A surface crowded with lysines and arginines, with hydrophobic side chains scattered among them, poses a mixed chemical problem: a binder has to accommodate positive charge while fitting against the nonpolar groups beside it. This site on a toxin-activating lysine-acyltransferase from Chitinibacteraceae was such a surface.

Target sequence: MLQIKFEPDSFEEGISRQVGFAAKIMSENKKYMQFQFAAIPQWIRMPVLHEQCKFFFDGGGDPVGFVTWAMVSEKTLATILRDKDYILHASEWNDGEIIWIMDLCVNRNHFKPVFQYLKTFDFGGRDIYSAKRKIDGSFIRMKKWR

Starting minibinder, 78 residues: MAEAKVYIEDDGDDRDLVVELPGGLILEFDLPDDRDSAENLREAAATIRLFLRRGDYADYDVEVDGDELRVRARLRDR

A model of the two together, with the target as the first chain:
């Protein structure tokens, strides 16, 4: 007996829709379009599952940017600082209270408004860090937001 | 110990405190206009001490005196 379900908007559909928005935004960004597709489960789906992401839309409803973050312990932060190639384990995406901005991918015309919004967004009084890397992938410049 | 370079970057929209540590690590701190300058520096100093303590530095000194931040550090071993 075959059952064909009419699938309403489910939790997994909500996750998949958000991953789809991120993929579209990444495909329109010259840096991010070069990423291997295999990066999506590790770098996009994980923060989406934890609701540690935001998506930005223009006036017509088109997705134009996203930001993802991890919530890390001091131990995990120290590991990130020591190893420029470190990849967070699944349990490290949410093992503390420090906000580590993972990806901020925004279409060029919307970068300033999105960044200004994020500077005022309430992350619950938590410390917020991001990093800019050299071409060779090493950390060279870290920013503490608040 | 070597003196870190400390300065403010201001591009009209944003003001950032920048600290260039010995060893090539650069730390950036937002300087919101709605907060006291001395409080901004004390928070930056606390964070700088955290990174120096956890980093590859054998010795360091971080002081806030009024509206001036001074940072000195020595790398442990290269």
């Amino acid at each position: 007996m075959l059952q064909i379900k009419f699938e309403p908007d489910s939790f997994e559909e909500g996750i998949s829709r958000q991953v789809g928005f991120a993929a579209k935004i990444m495909s329109e960004n010259k840096k991010y379009m070069q990423f291997q597709f295999a990066a999506i489960p590790q770098w996009i789906r994980m923060p989406v599952l934890h609701e540690q992401c935001k998506f930005f839309f223009d006036g017509g409803g088109d997705p134009v940017g996203f930001v993802t973050w991890a919530m890390v312990s001091e131990k995990t932060l120290a590991t990130i600082l020591r190893d420029k190639d470190y990849i967070l384990h699944a349990s490290e995406w949410n093992d503390g209270e420090i906000i580590w901005i993972m990806d901020l991918c925004v279409n060029r015309n919307h970068f300033k408004p999105v960044f200004q919004y994020l500077k005022t967004f309430d992350f619950g009084g938590r410390d917020i860090y991001s990093a800019k890397r050299k071409i060779d992938g090493s950390f060279i410049r870290m920013k503490k937001w608040r | 110990m070597a003196e870190a370079k400390v300065y403010i970057e201001d591009d009209g929209d944003d003001r950032d405190l920048v600290v260039e540590l010995p060893g090539g690590l650069i730390l950036e701190f937002d300087l919101p206009d709605d907060r006291d300058s001395a409080e901004n520096l004390r928070e930056a100093a606390a964070t700088i001490r955290l990174f120096l303590r956890r980093g590859d530095y054998a010795d360091y000194d971080v002081e806030v005196d009024g509206d001036e931040l001074r940072v000195r550090a020595r790398l442990r071993d290269r």

Every structure and outcome described here was computed, and none was measured. In the starting model, the binder's third strand paired with the target strand running from I140 to K144, while its first helix lay against target residues including E74, L81 and Y129. Each step made one mutation in the parent, the best design up to that point.

## Step 1: D16A

D16A, in the binder's second strand, was predicted to be harmless. Alanine gave up the aspartate's salt bridge with target K143, but binder E28 formed a new one with the same lysine. That handover may explain why losing a charge made so little difference. The parent kept D16.

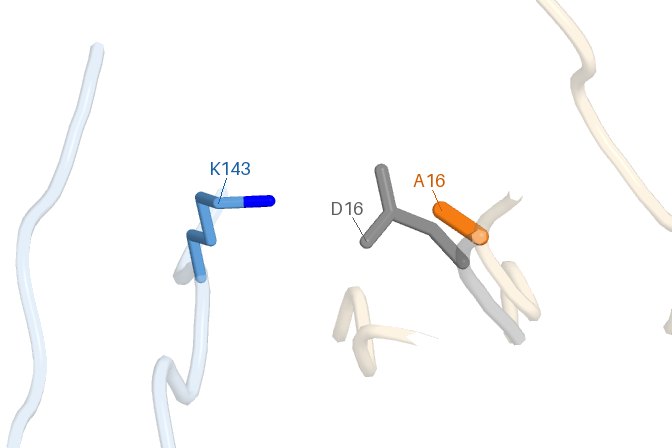
D16A beside target K143, with the old side chain in gray, the new one in orange and the target's residues in blue. In every panel, a dashed line is a polar contact in that particular model; the text follows the consensus of the predictions, so the two can differ.

## Step 2: E43D

Shortening an acidic side chain in the first helix with E43D left predicted binding essentially unchanged. Neither glutamate nor aspartate made a lasting contact with the target, and the charge was conserved, so the interface had little to respond to. The mutation was not retained.

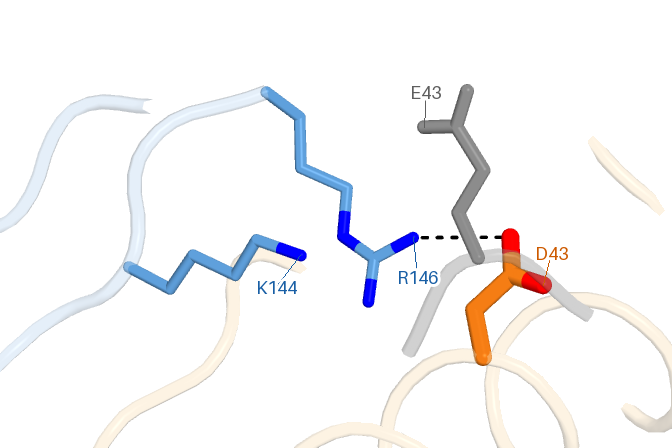
E43D, shown with target K144 and R146.

## Step 3: D13L

The loop mutation D13L was predicted to boost binding. Aspartate had formed a salt bridge with target K112, whereas leucine nestled against both K112 and F111. A lysine carries its charge on a hydrocarbon stem, which probably joined the aromatic ring in offering a nonpolar surface.

Elsewhere, binder D14 gained contact with target F115 and a salt bridge with K143, and binder L25 met target I140. The D13L design became the parent.

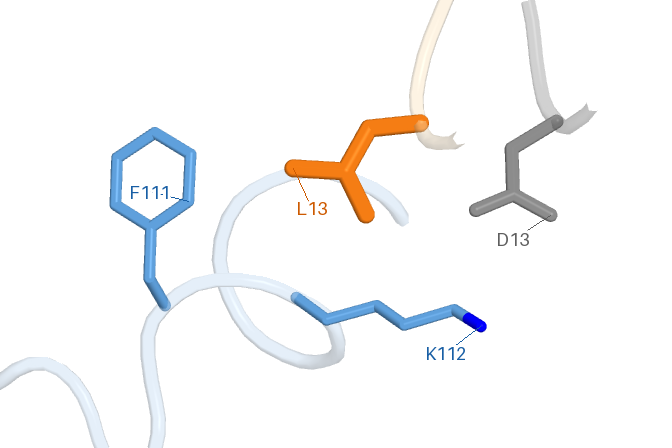
D13L with target F111 and K112.

## Step 4: D14Y

D14Y, at the next loop position, underperformed the parent in silico. Aspartate had touched target F115 and paired with the charges of K119 and K143, while tyrosine only leaned on K119. Binder L13 also lost target F111, and binder E9 and E28 lost salt bridges with target R141 and K132, respectively. Although other contacts formed, the bulky ring seemed to unsettle the interface, and it was rejected.

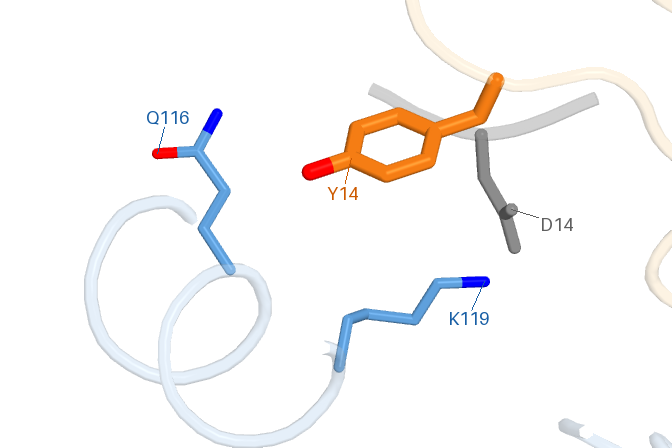
D14Y with target Q116 and K119, the old binder superimposed on the new pose.

## Step 5: T47R

In the first helix, T47R was predicted to diminish binding sharply. The compact threonine had rested against target K144. With arginine, the binder could not be placed reliably, so there were no new contacts to interpret. A long, positive side chain beside a lysine could plausibly cause both crowding and repulsion. T47 stayed.

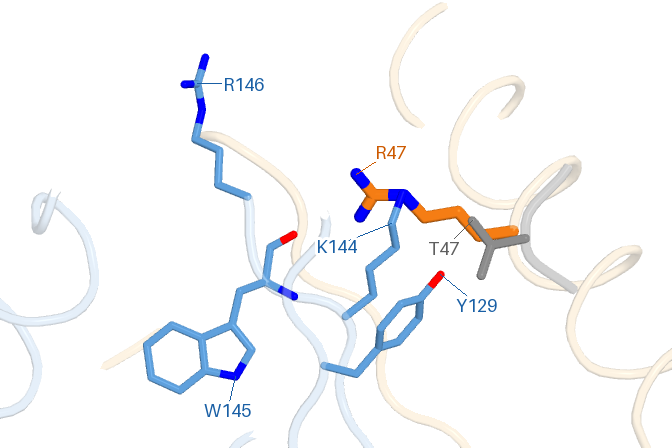
T47R overlaid on the parent's pose, with target Y129, K144, W145 and R146.

## Step 6: D14S

D14S performed on a par with the parent in silico. In the loop, serine only grazed target F115, K119 and K143, the aspartate's former partners, and binder E28 lost its salt bridge with target K132. The charge at position 14 therefore looked dispensable, suggesting that tyrosine had suffered more from its bulk than from its neutrality. D14 was kept.

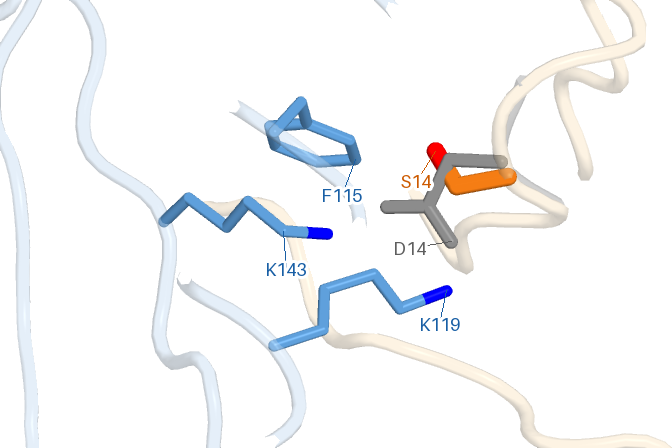
D14S alongside target F115, K119 and K143.

## Step 7: F51S

F51S, in the first helix, was predicted to be harmful. The phenyl ring had sat against target L81, Y129 and M142, whereas serine scarcely reached L81 and M142. Binder R54 picked up contacts with target L77 and L81 and a hydrogen bond to Y129, but these apparently could not replace a ring covering a hydrophobic patch. The parent was unchanged.

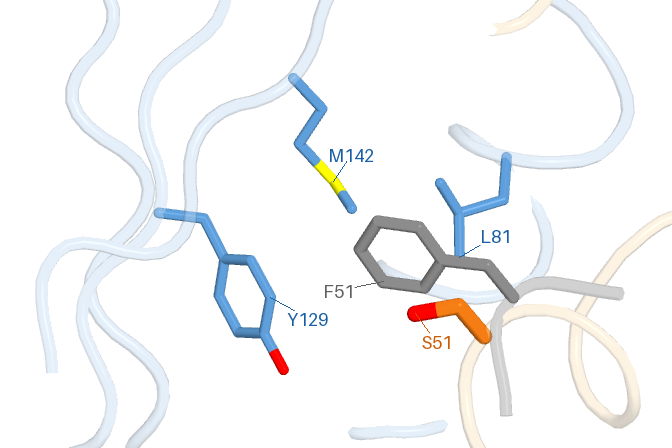
F51S with target L81, Y129 and M142.

## Step 8: I26N

With I26N in its third strand, the binder outperformed the parent in silico. Like isoleucine, asparagine lay against target R141 and shared a backbone hydrogen bond with M142, but the backbone bond to target I140 disappeared, as did binder L25's contact with that residue.

The gains lay elsewhere: binder E9 formed a salt bridge with target K132, binder L13 reached target F115, and binder V18 met target R141. A small reseating of the binder may have been responsible, since the asparagine's own contacts did not explain the result. I26N was carried forward with D13L.

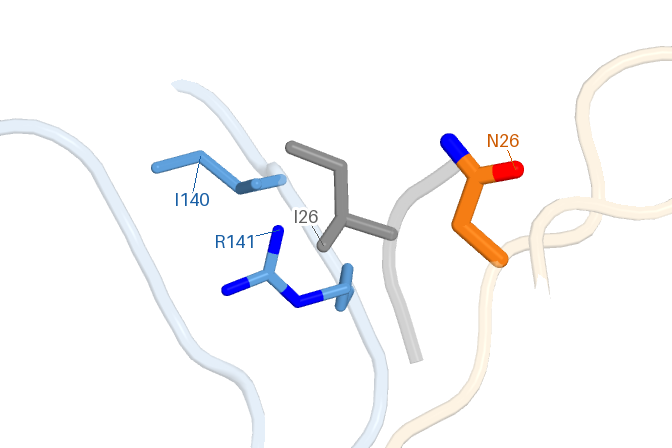
I26N beside target I140 and R141.

## Step 9: L13F

A large loss of binding was predicted for the loop mutation L13F. Leucine had engaged target F111, K112 and F115 together, while phenylalanine held on to K112 alone. The larger, rigid ring probably fitted this patch poorly, even with aromatic partners available. Leucine remained in the parent.

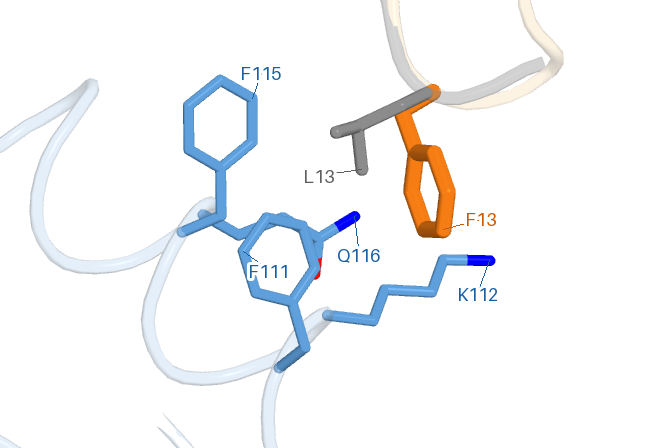
L13F with target F111, K112, F115 and Q116.

## Step 10: V18L

V18L, in the second strand, underperformed in silico. Both side chains touched target R141, but with leucine present, binder E9 lost its salt bridge to target K132. The longer side chain may have disturbed the neighboring charged groups, and leucine also favors strands less than valine does. The mutation was dropped.

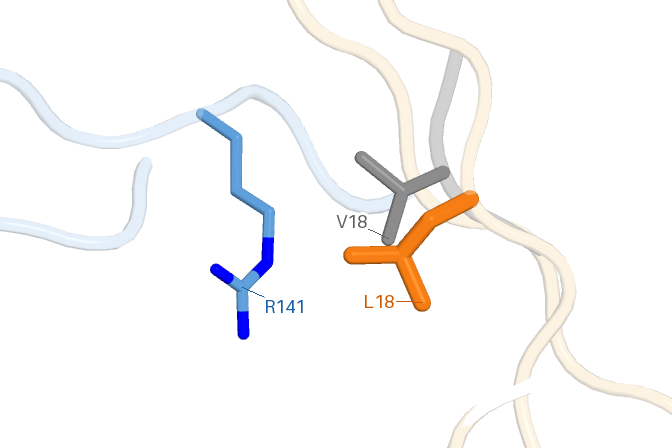
V18L next to target R141.

## Step 11: E9Q

Replacing acid with amide in the first strand, E9Q was predicted to be very harmful. Glutamate had formed salt bridges with target K132 and R141, and glutamine found no stable partner. Binder E28 also lost its bridges to target K132 and K143, and binder V18 parted from target R141. New contacts from binder N26 and D30 did not compensate. Because the two side chains are so similar in size, charge was the likely requirement, and E9 stayed.

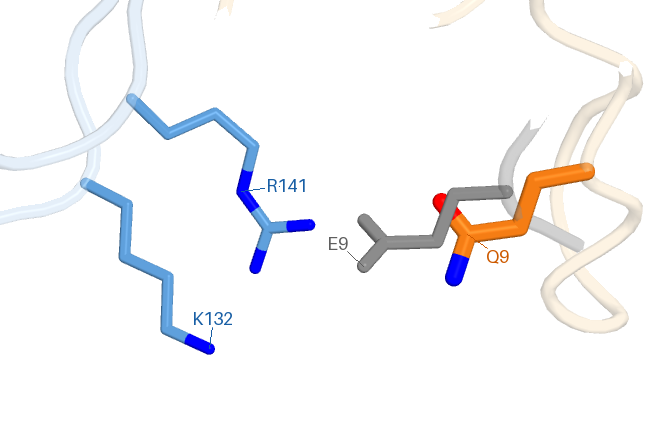
E9Q with target K132 and R141.

## Step 12: E28M

The third-strand mutation E28M was predicted to diminish binding. Methionine preserved the backbone hydrogen bonds with target M142 and K144 and lay along K132, R141 and K143, but it could not reproduce the glutamate's salt bridges with those basic residues. Binder Y7 gained a hydrogen bond to target R141. Nonpolar contact seemed a poor substitute for charge pairing in this cluster, and the parent kept E28.

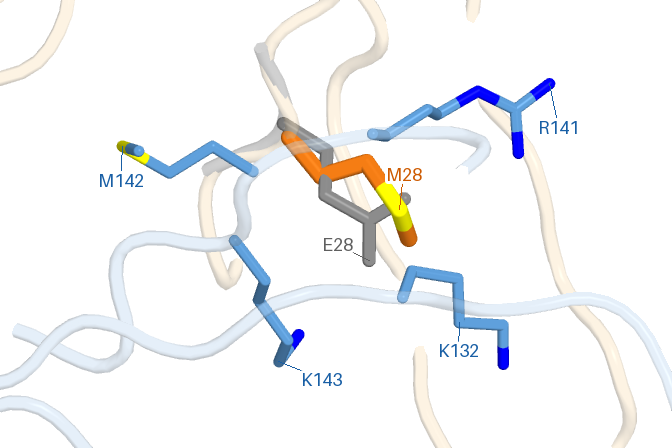
E28M among target K132, R141, M142 and K143.

## Step 13: L13I

Exchanging the loop leucine for its isomer, L13I, gave a design that underperformed in silico. Isoleucine touched the same target residues, F111, K112 and F115, so the contacts did not account for the difference. Branching closer to the backbone may have altered the fit or the loop's preferred shape. L13 was retained.

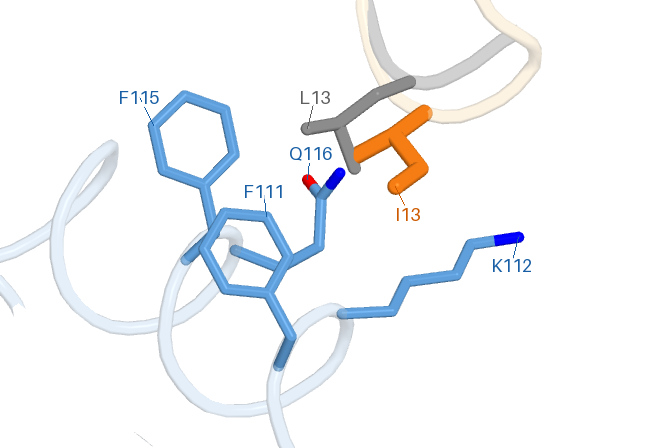
L13I, shown with target F111, K112, F115 and Q116.

## Step 14: Y7F

Y7F, in the first strand, was predicted to be neutral. Tyrosine had only brushed target R141, and without the hydroxyl the ring made no persistent contact. Binder E28 also lost its close packing against that arginine, at no evident cost. The hydroxyl appeared to contribute little, and the parent stood.

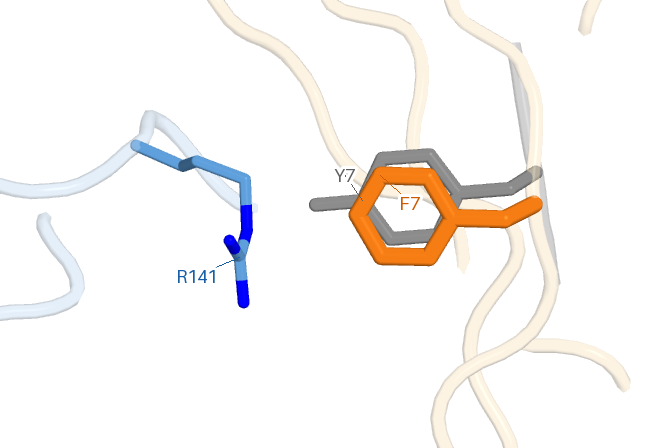
Y7F near target R141.

## Step 15: F29D

F29D, in the third strand, underperformed the parent by a wide margin in silico. Phenylalanine had lain against target K144, while the aspartate variant yielded no trustworthy model of the complex. An acid might seem a natural partner for lysine, but the ring probably covered the lysine's stem and may also have supported the binder's own fold. Aspartate is a poor strand former as well. The mutation was discarded.

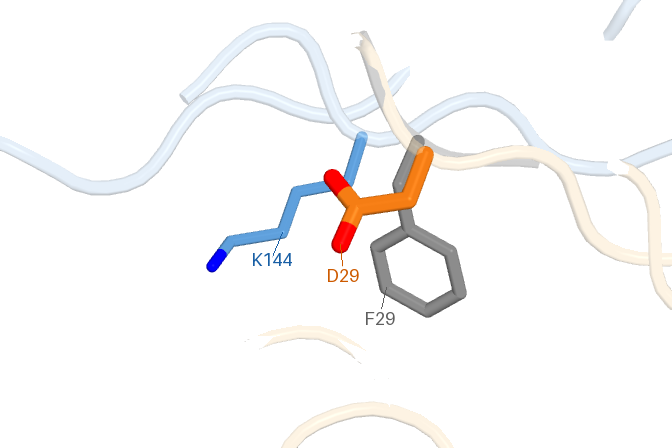
F29D overlaid on the parent's pose, with target K144.

## Step 16: L50A

Trimming a first-helix side chain with L50A was predicted to be harmless. Neither leucine nor alanine kept up any contact with the target, so the mutation seemed to remove nothing the interface relied on. With no gain either, it was not adopted.

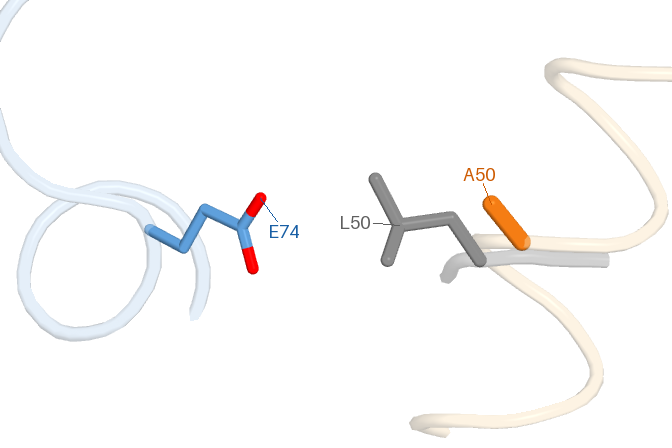
L50A, shown with target E74.

## Step 17: L50M

At the same helix position, L50M was predicted to be helpful. Where leucine had lacked a steady partner, methionine reached target E74, probably thanks to its longer, flexible chain. Binder D11 also gained a salt bridge with target K132, and binder L25 and L27 settled against target R82 and L81, respectively, so the benefit may have been spread across the interface. The mutation was kept.

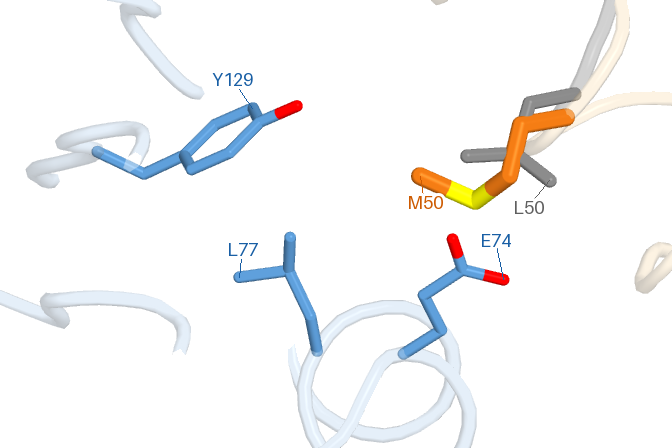
L50M with target E74, L77 and Y129.

## What the predictions favored

The best design overall was D13L/I26N/L50M. It far outperformed the starting binder in silico, and its interface was modelled with confidence.

Final sequence: MAEAKVYIEDDGLDRDLVVELPGGLNLEFDLPDDRDSAENLREAAATIRMFLRRGDYADYDVEVDGDELRVRARLRDR

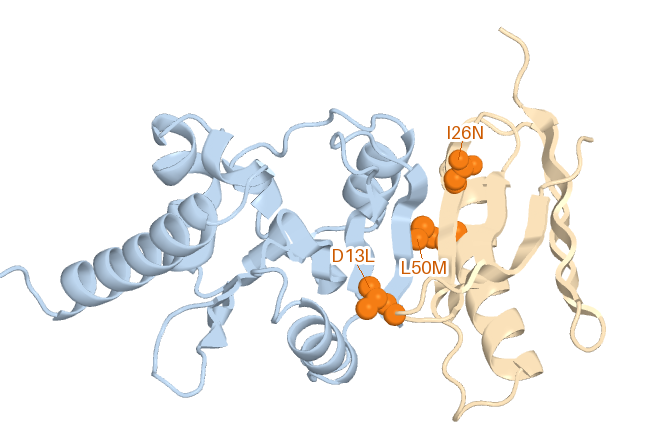
The final complex, with the target in pale blue, the binder in pale orange and the side chains that differ from the start as orange spheres.

The predictions favored a binder strand paired with the backbone of target M142 and K144, with glutamates at binder positions 9 and 28 facing the basic cluster of target K132, R141 and K143. Not every salt bridge mattered equally: the acids at binder positions 14 and 16 could each give way to a small neutral residue.

Around those charges, the preference was for closely fitted side chains. On the binder, that meant leucine at 13 for target F111, K112 and F115; phenylalanine at 51 for target L81, Y129 and M142; and phenylalanine at 29 with compact threonine at 47 for target K144. Methionine at binder position 50 extended the interface, and asparagine was preferred to isoleucine at 26, perhaps indirectly.

The binder changes to avoid, by these predictions, were neutralizing E9 or E28, replacing the ring of F29 or F51 with a small polar or charged group, and placing arginine at 47. Shape also appeared to count, with aromatic rings at 13 or 14, isoleucine at 13 and leucine at 18 all disfavored.